The target is the bacillithiol system protein YtxJ from Robiginitalea: MKLGSLFKSGRGDKPVFPWKPLNQEEQLEQLLQDSADRPQVVFKHSTRCGISSMMLRRFENIWINEEGADFYYLDLISFRGLSAMIADKSGVRHESPQVLIFENGQVKAVASHSAIGELSL

The starting binder is a nanobody, numbered sequentially rather than by an antibody scheme: QVQLVESGGGLVQAGGSLRLSCAASGSISSIYSMGWYRQAPGKQRELVATIYAGGSTLYADSVKGRFTISRDNAKNTVYLQMNSLKPEDTAVYYCRHTEPGRGRGKSYWGQGTQVTVSS

Predicted complex (target, then binder):
Amino acid sequence: MKLGSLFKSGRGDKPVFPWKPLNQEEQLEQLLQDSADRPQVVFKHSTRCGISSMMLRRFENIWINEEGADFYYLDLISFRGLSAMIADKSGVRHESPQVLIFENGQVKAVASHSAIGELSL
Amino acid sequence: QVQLVESGGGLVQAGGSLRLSCAASGSISSIYSMGWYRQAPGKQRELVATIYAGGSTLYADSVKGRFTISRDNAKNTVYLQMNSLKPEDTAVYYCRHTEPGRGRGKSYWGQGTQVTVSS
């Protein structure tokens, strides 16, 4: 079966980033368990924040070719409860934008705002 | 810079209980998580349980309801209470400490403690 990889859609100039929406508590538990096999990356995004939108686009450009991780998008306006659960796991204050990387059931990395551009697996 | 020492493993009959301890020492960040992992002969290491910086927990489905992870922050020690043990729980149990960081965080493993569950 074909391995997961990032490809351009047939609809435009830009590759489609393989975001998985994070909108249920059960998904958070599942992604933590999945992180034993593959890094799980969560991008917390505020659709009402220009800095968040800019960093989202920058993140997509940097990470578009990463095939060794799963990428989740959390809409902070719609899903504040999930944001609180994630803050529990990281031990750091919720910020927007913020990216977390989970590996082996644990939080490996957290970056907020412009520091998101310095993240790596 | 962080050392992890597991203890509490041993031989126990099926249905029995054990309590594992993982004491962390050294330069420990105030934000961290601790977890238990196990590896049976010929198998890949798997997550058993973790306790996060804020206190929430995660368990593998195979141990839910039987195992309980807890933490004593004053002692930098994490415990795994293992009840209703089954032969399939036989494995070397490892403690892992992870501190998130920019880019790549720090993670540390203990040496492991053997748990053997006889029928």

The target's site has a helical side, with Glu29, Leu32, Gln33, Asp88 and Lys89, and a strand side running from Glu103 through a turn to Val110. The binder's CDR2 loop faces mainly the helices, and CDR3 faces the strand. Structures and outcomes alike are computer predictions, with nothing measured in a lab.

## Trial 1

Problem: Binder Met34 grazes target Gln106, and binder Pro100 rests on target Val107. What does M34T/P100I do?

Solution: It is predicted to weaken binding, so the starting design stays. No reliable complex emerges. Removing proline may loosen CDR3, or the smaller threonine may disturb the binder's own packing.

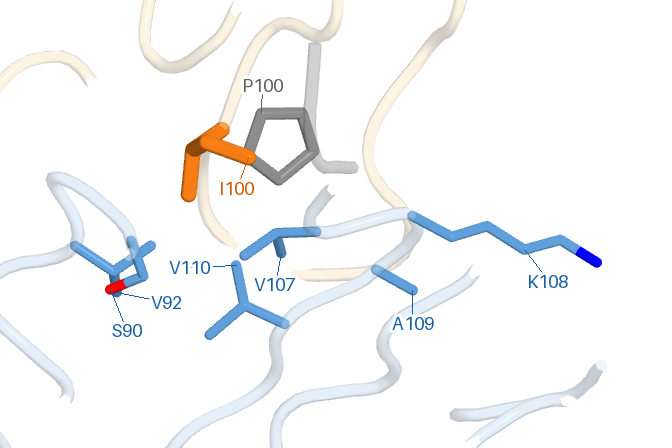
P100I near target Val92, Val107 and Lys108, with the old side chain gray, the new one orange and target residues blue. The close-ups each come from a single predicted structure, whose polar contacts are dashed; the description keeps to bonds found in a majority of the models.

## Trial 2

Problem: Binder Tyr52 lies against target Leu32, Lys89 and Gly105, hydrogen bonding to that glycine's backbone. Binder Ser56 hydrogen bonds to target Asp88 and Lys89. How does Y52R/S56R fare?

Solution: Computed binding goes down sharply. The variant's placement is uncertain, but two long, positive side chains may crowd this patch and repel target Lys89.

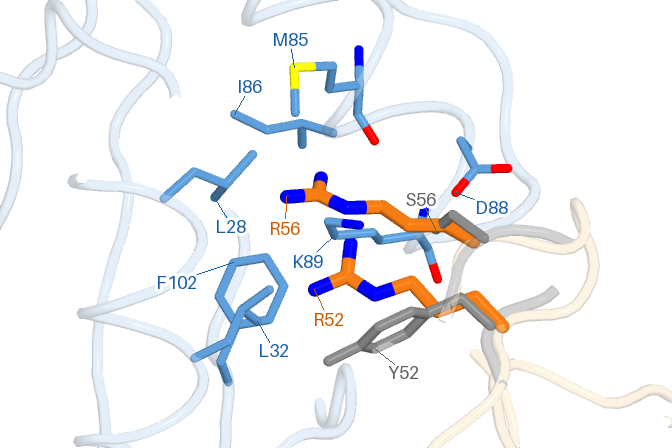
Y52R/S56R overlaid on the earlier pose, near target Leu32, Asp88 and Lys89.

## Trial 3

Problem: Binder Ala53 lightly brushes the target from Asp88 to Gly91. What follows from adding a hydroxyl with A53S?

Solution: Predicted affinity is about unchanged, and alanine stays. Ser53 only skims target Gly91. Elsewhere, a backbone hydrogen bond to target Val110 and packing against Gln106 and Lys89 appear, while hydrogen bonds to Asp88 and Lys89 are lost. These shifts may cancel.

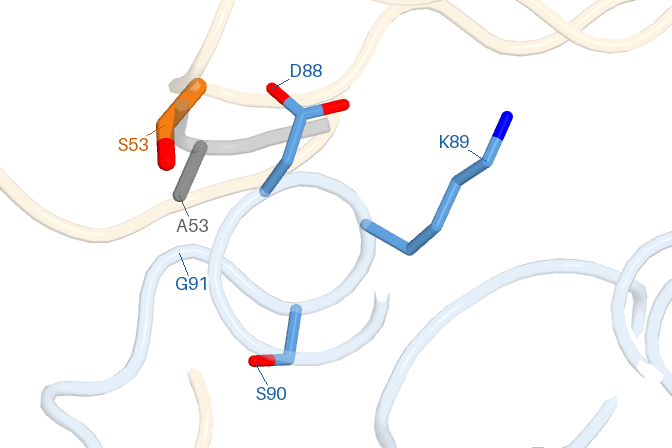
A53S beside target Asp88, Lys89, Ser90 and Gly91.

## Trial 4

Problem: Binder Thr50 just reaches target Gly105 and Gln106. What happens with the longer side chain of T50Q?

Solution: The variant is predicted to bind far worse, with no dependable pose. Light contact need not mean spare room, and glutamine may be too long to fit against this turn.

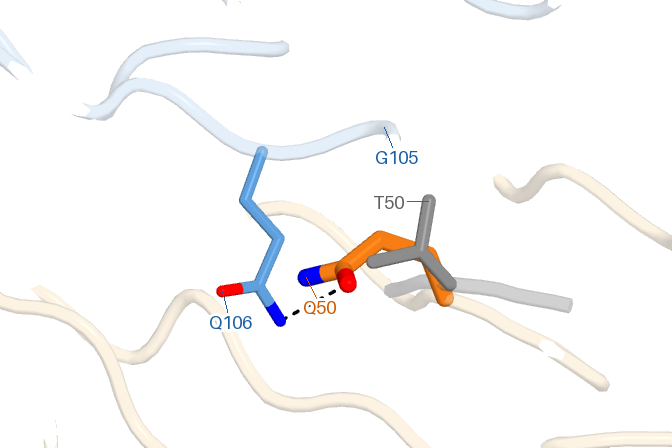
T50Q beside target Gly105 and Gln106.

## Trial 5

Problem: The hydroxyl-bearing binder residues Tyr52 and Ser56 hydrogen bond to the target, the first at Gly105 and the second at Asp88 and Lys89. What about Y52F/S56N?

Solution: Predicted affinity decreases greatly, and the new contacts are unresolved. Phenylalanine keeps the ring but lacks the hydroxyl, while asparagine moves its polar atoms farther out. Either could break closely fitted hydrogen bonds.

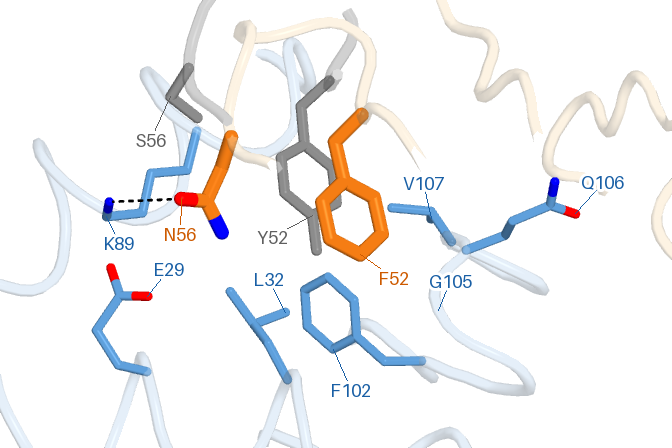
Y52F/S56N among target Leu32, Lys89 and Gly105.

## Trial 6

Problem: Binder Tyr52 spans target Leu32, Lys89 and Gly105, while binder Gly101 hardly meets target Val110. Where does Y52R/G101A lead?

Solution: It is predicted to weaken binding greatly, leaving no trustworthy arrangement. A second loss involving Arg52 suggests that arginine is a poor substitute for the ring, although neither trial isolates it.

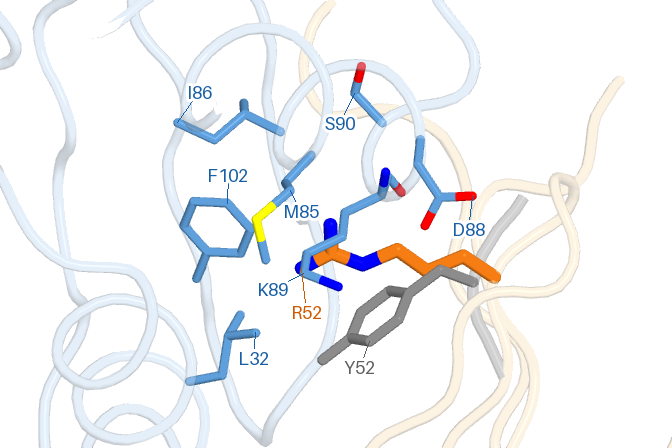
Y52R superposed on the earlier pose, near target Leu32, Asp88 and Lys89.

## Trial 7

Problem: Binder Gly54 shares a backbone hydrogen bond with target Asp88, and binder Gly101 grazes target Val110. How does G54D/G101R compare?

Solution: Computed binding drops steeply, and the variant cannot be placed with confidence. Aspartate may repel target Asp88, and either loop may need a bend that glycine adopts most easily.

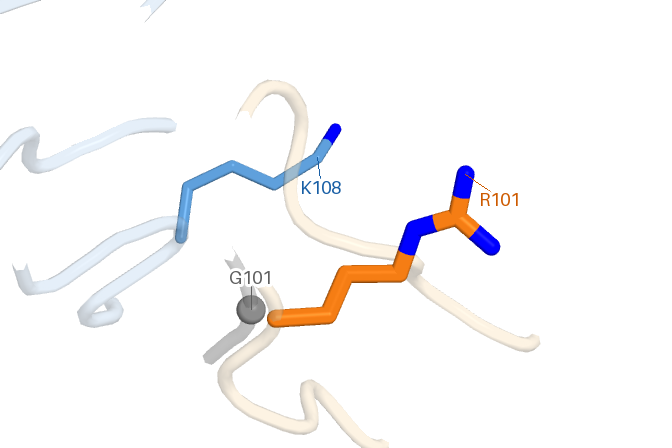
G101R overlaid on the earlier pose, with target Lys108.

## Trial 8

Problem: Binder Tyr52 contacts target Leu32, Lys89 and Gly105, while binder Thr98 touches and hydrogen bonds to target Gln106. What do the two amides of Y52Q/T98N bring?

Solution: This design is predicted to bind worse, and its pose is unclear. Both amides can hydrogen bond, but they probably reproduce neither the ring's broad surface nor threonine's compact fit.

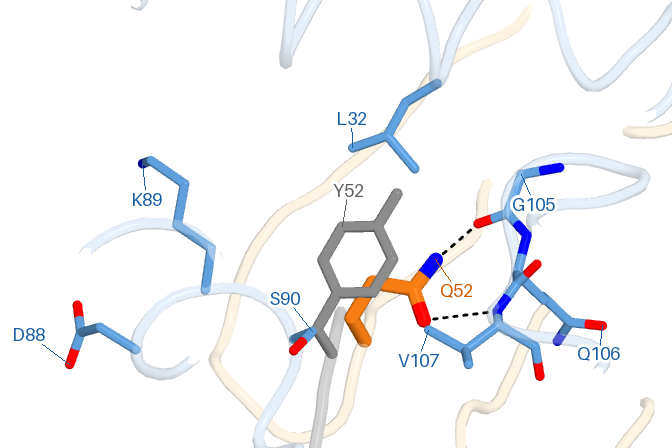
Y52Q near target Leu32, Lys89 and Gly105.

## Trial 9

Problem: Binder Ser56 bonds to target Asp88 and Lys89, and binder Ser107 lies at the edge of target Lys108. What is the effect of S56V/S107E?

Solution: Predicted affinity falls a long way. No reliable structure shows whether glutamate reaches the lysine. Valine cannot make serine's side-chain hydrogen bonds, which is one plausible cause.

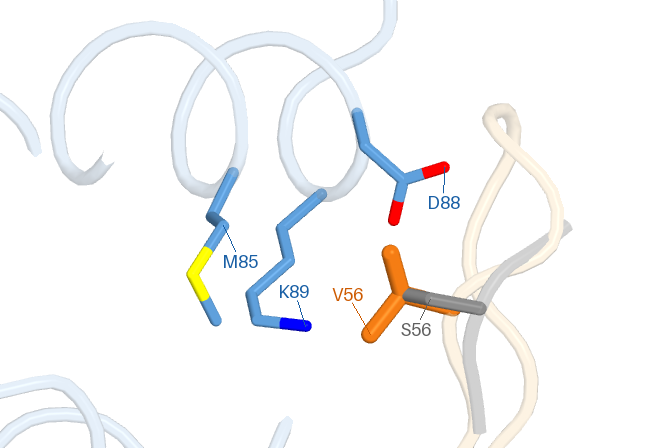
S56V placed on the earlier pose, beside target Met85, Asp88 and Lys89.

## Trial 10

Problem: Binder Arg102 makes only glancing contact with target Glu118. Does removing its side chain with R102G matter?

Solution: Computed binding goes down, and the pose becomes uncertain. That faint contact hardly explains the loss. A run of glycines from binder position 101 to 103 may make CDR3 too flexible.

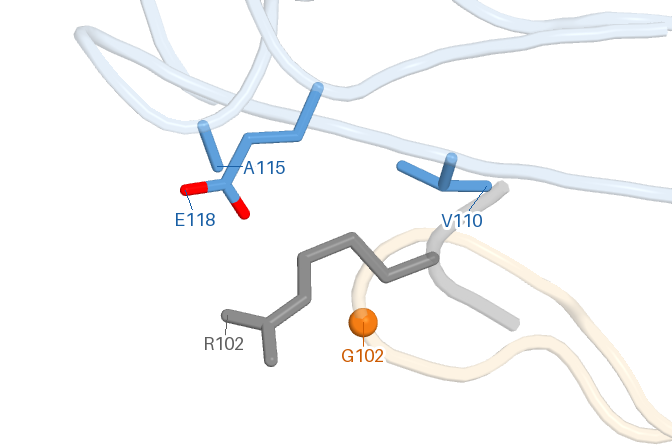
R102G near target Val110, Ala115 and Glu118.

## Trial 11

Problem: Binder Thr50 brushes target Gly105 and Gln106, and the backbone of binder Gly55 hydrogen bonds to target Asp88. What does T50D/G55F do?

Solution: It is predicted to bind much worse, without a settled pose. Burying aspartate's charge could be costly, and phenylalanine could distort the CDR2 turn.

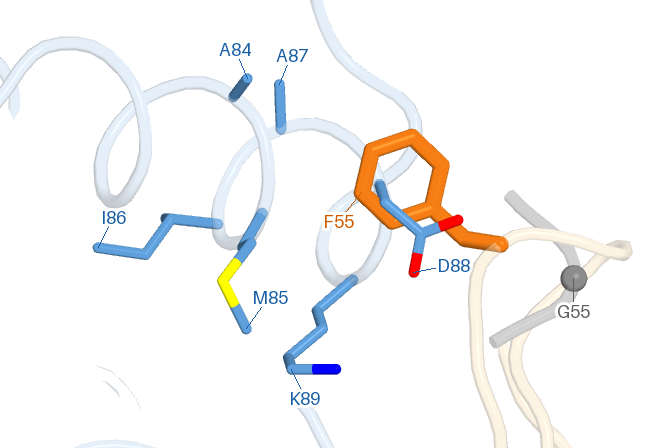
G55F overlaid on the earlier pose, near target Met85, Asp88 and Lys89.

## Trial 12

Problem: Binder Pro100 sits against target Val107, and binder Arg102 skims target Glu118. How does P100V/R102Y fare?

Solution: Predicted affinity increases, making this the best design so far. Val100 packs against target Ser90 and Val107. Tyr102 lies on target Glu95 and Val110 and hydrogen bonds to Glu95, while binder Thr98 loses its packing with target Gln106. Broader CDR3 contact probably helps, but neither substitution can be credited alone.

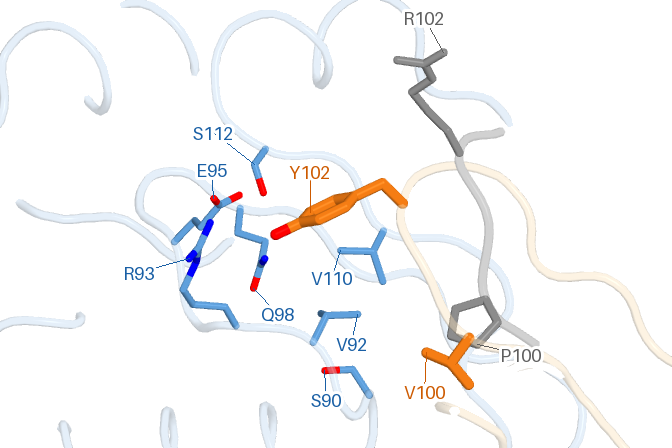
P100V/R102Y near target Ser90, Glu95 and Val110, with the old binder laid onto the new pose.

## Trial 13

Problem: Binder Arg96 now only brushes target Glu103, Asn104 and Gln106. Binder Tyr102 bonds to target Glu95 and leans on target Val110. What comes of R96K/Y102F?

Solution: The pair is predicted to weaken binding severely and is not kept. Charge and ring both survive, so arginine's reach or tyrosine's hydroxyl may matter here. With no credible pose, the cause stays open.

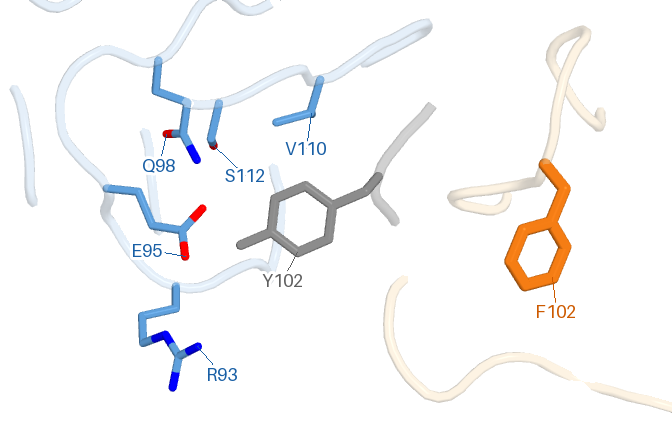
Y102F superposed on the earlier pose, near target Glu95, Val110 and Ser112.

## Trial 14

Problem: Binder Gly105 pairs backbone to backbone with target Lys108. What happens when G105S gives it a side chain?

Solution: Computed binding goes up, and the substitution is carried forward. Ser105 keeps that pairing, hydrogen bonds to the backbone of target Val107, and nestles against target Val107 and Lys108. Contacts around target Asn104 to Gln106 rearrange, with gains and losses. Serine probably steadies the loop while adding a small polar grip on the strand.

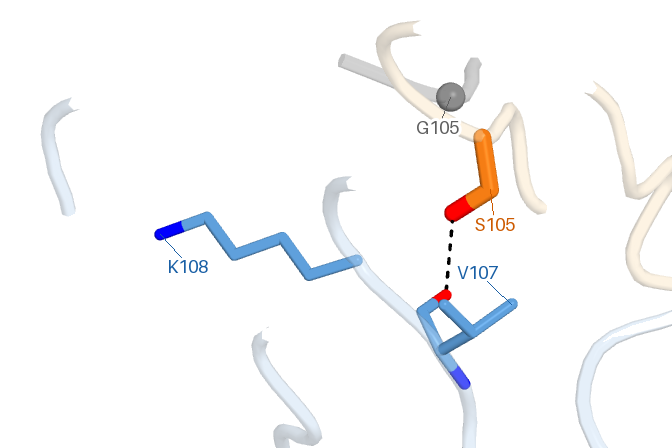
G105S against target Val107 and Lys108.

## Trial 15

Problem: Binder Ala53 scarcely contacts target Asp88 and Gly91. What does removing its methyl group with A53G do?

Solution: Predicted affinity decreases, so alanine stays. Gly53 still grazes target Asp88, but other contacts vanish: binder Tyr52 with target Leu32, binder Leu58 with target Glu29, and binder Arg96's hydrogen bond to target Asn104. Since serine is tolerated here, a small side chain may help hold CDR2 in shape.

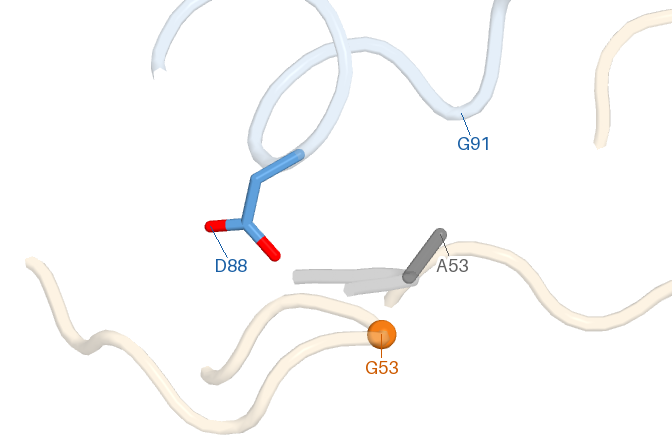
A53G beside target Asp88 and Gly91.

## Trial 16

Problem: Binder Leu58 rests on target Glu29, Leu32 and Gln33. How does this helix receive L58F?

Solution: The variant is predicted to bind far worse, and its contacts cannot be assigned reliably. Both side chains are hydrophobic, so the likely problem is the size and flat shape of the ring.

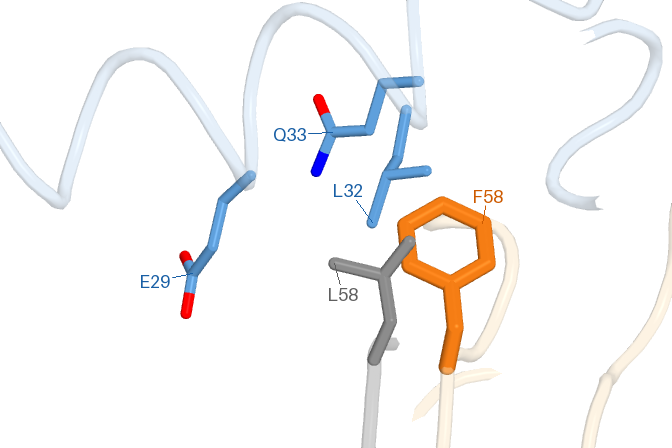
L58F against target Glu29, Leu32 and Gln33.

## Trial 17

Problem: Binder Thr98 leans on target Gln106. Binder Tyr102 now packs against target Val92 and Ser112 and hydrogen bonds to target Glu95 and Ser112. What about T98E/Y102N?

Solution: Computed binding falls sharply, with no convincing pose. Glutamate may force a long, charged group into a snug spot. Asparagine may also alter the loop, and the two effects cannot be separated.

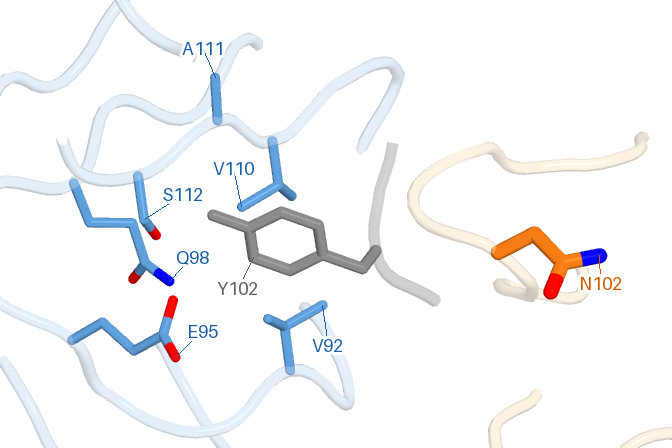
Y102N overlaid on the earlier pose, near target Val92, Glu95 and Ser112.

## Trial 18

Problem: Binder Ser56 hydrogen bonds to both acidic Asp88 and basic Lys89 on the target. What does S56R do alone?

Solution: It is predicted to weaken binding greatly, and the geometry is uncertain. Arginine could in principle pair with aspartate, but the spot probably suits only a short hydroxyl. That also fits the losses in variants carrying asparagine or valine here.

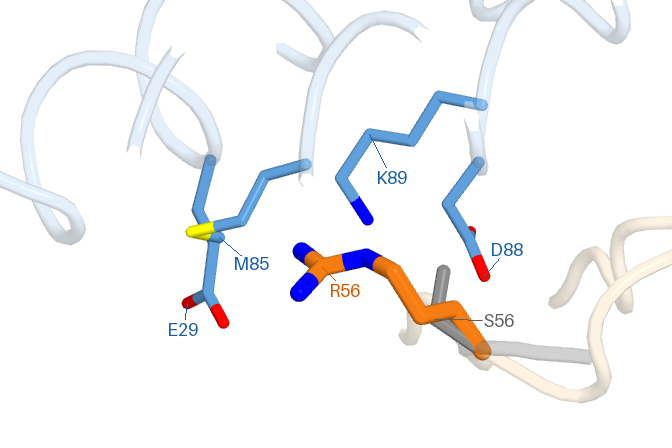
S56R placed on the earlier pose, near target Glu29, Asp88 and Lys89.

## Trial 19

Problem: Binder Ile31 sits on target Gly91, and binder Tyr102 engages target Val92, Glu95 and Ser112. What follows from I31T/Y102R?

Solution: The design is predicted to bind better, and both substitutions are kept. Thr31 only grazes target Gly91, and Arg102 has no stable partner, but binder Ala53 gains a backbone hydrogen bond with target Asp88. The substituted residues' own contacts do not explain the gain. Perhaps the smaller threonine lets CDR2 settle closer.

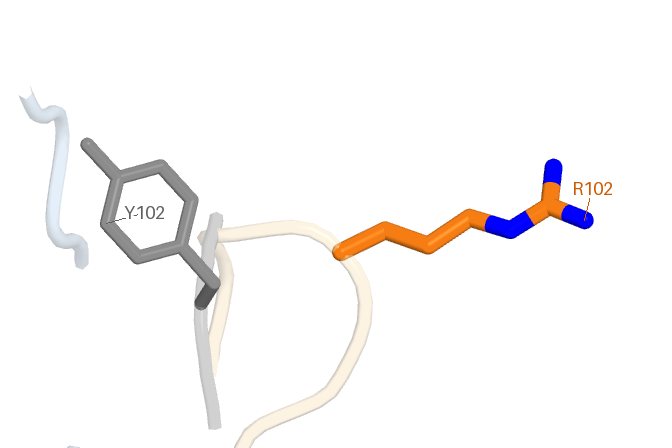
Y102R with the old binder laid onto the new pose and no target residue near enough to draw.

## The final design and the site's preferences

The overall best design carries I31T/P100V/G105S, with position 102 back to arginine: QVQLVESGGGLVQAGGSLRLSCAASGSISSTYSMGWYRQAPGKQRELVATIYAGGSTLYADSVKGRFTISRDNAKNTVYLQMNSLKPEDTAVYYCRHTEVGRGRSKSYWGQGTQVTVSS

It is predicted to bind far better than the start, and its interface is modelled with confidence.

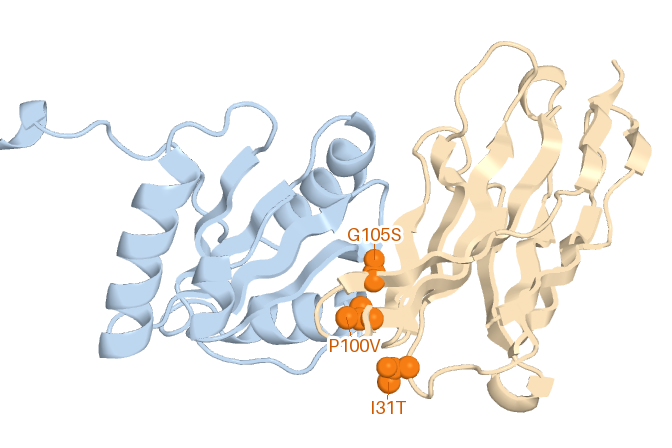
The whole final complex, with the target pale blue, the binder pale orange and the side chains changed from the start as orange spheres.

On the helical side, the predictions favor a compact CDR2. The backbone of binder Ala53 to Ser56 hydrogen bonds to target Asp88, and Ser56's hydroxyl links target Asp88 and Lys89. Binder position 53 suits alanine or serine. Binder Tyr52 offers a ring to target Leu32 and Lys89 and a hydrogen bond to target Gly105, although it is never varied alone. Binder Leu58 supplies a branched, nonpolar fit to the helix.

Along the strand, the predictions favor backbone pairing and modest side chains. Binder Gly103 pairs with target Val110, and binder Ser105, the only gain isolated to one substitution, grips target Val107 and Lys108. Binder Ser33, Arg96 and Thr98 surround target Gln106, and binder Val100 rests on target Val92. Binder position 102 accommodates arginine or tyrosine and needs no lasting target contact.

The predictions argue against larger side chains at binder positions 50, 56 and 58, and against glycine at 53 or 102. Less directly, they discourage replacing binder Tyr52, Gly54, Gly55 or Thr98. Overall they favor preserving the shape of the loops and adding small groups that reach the target's exposed backbone.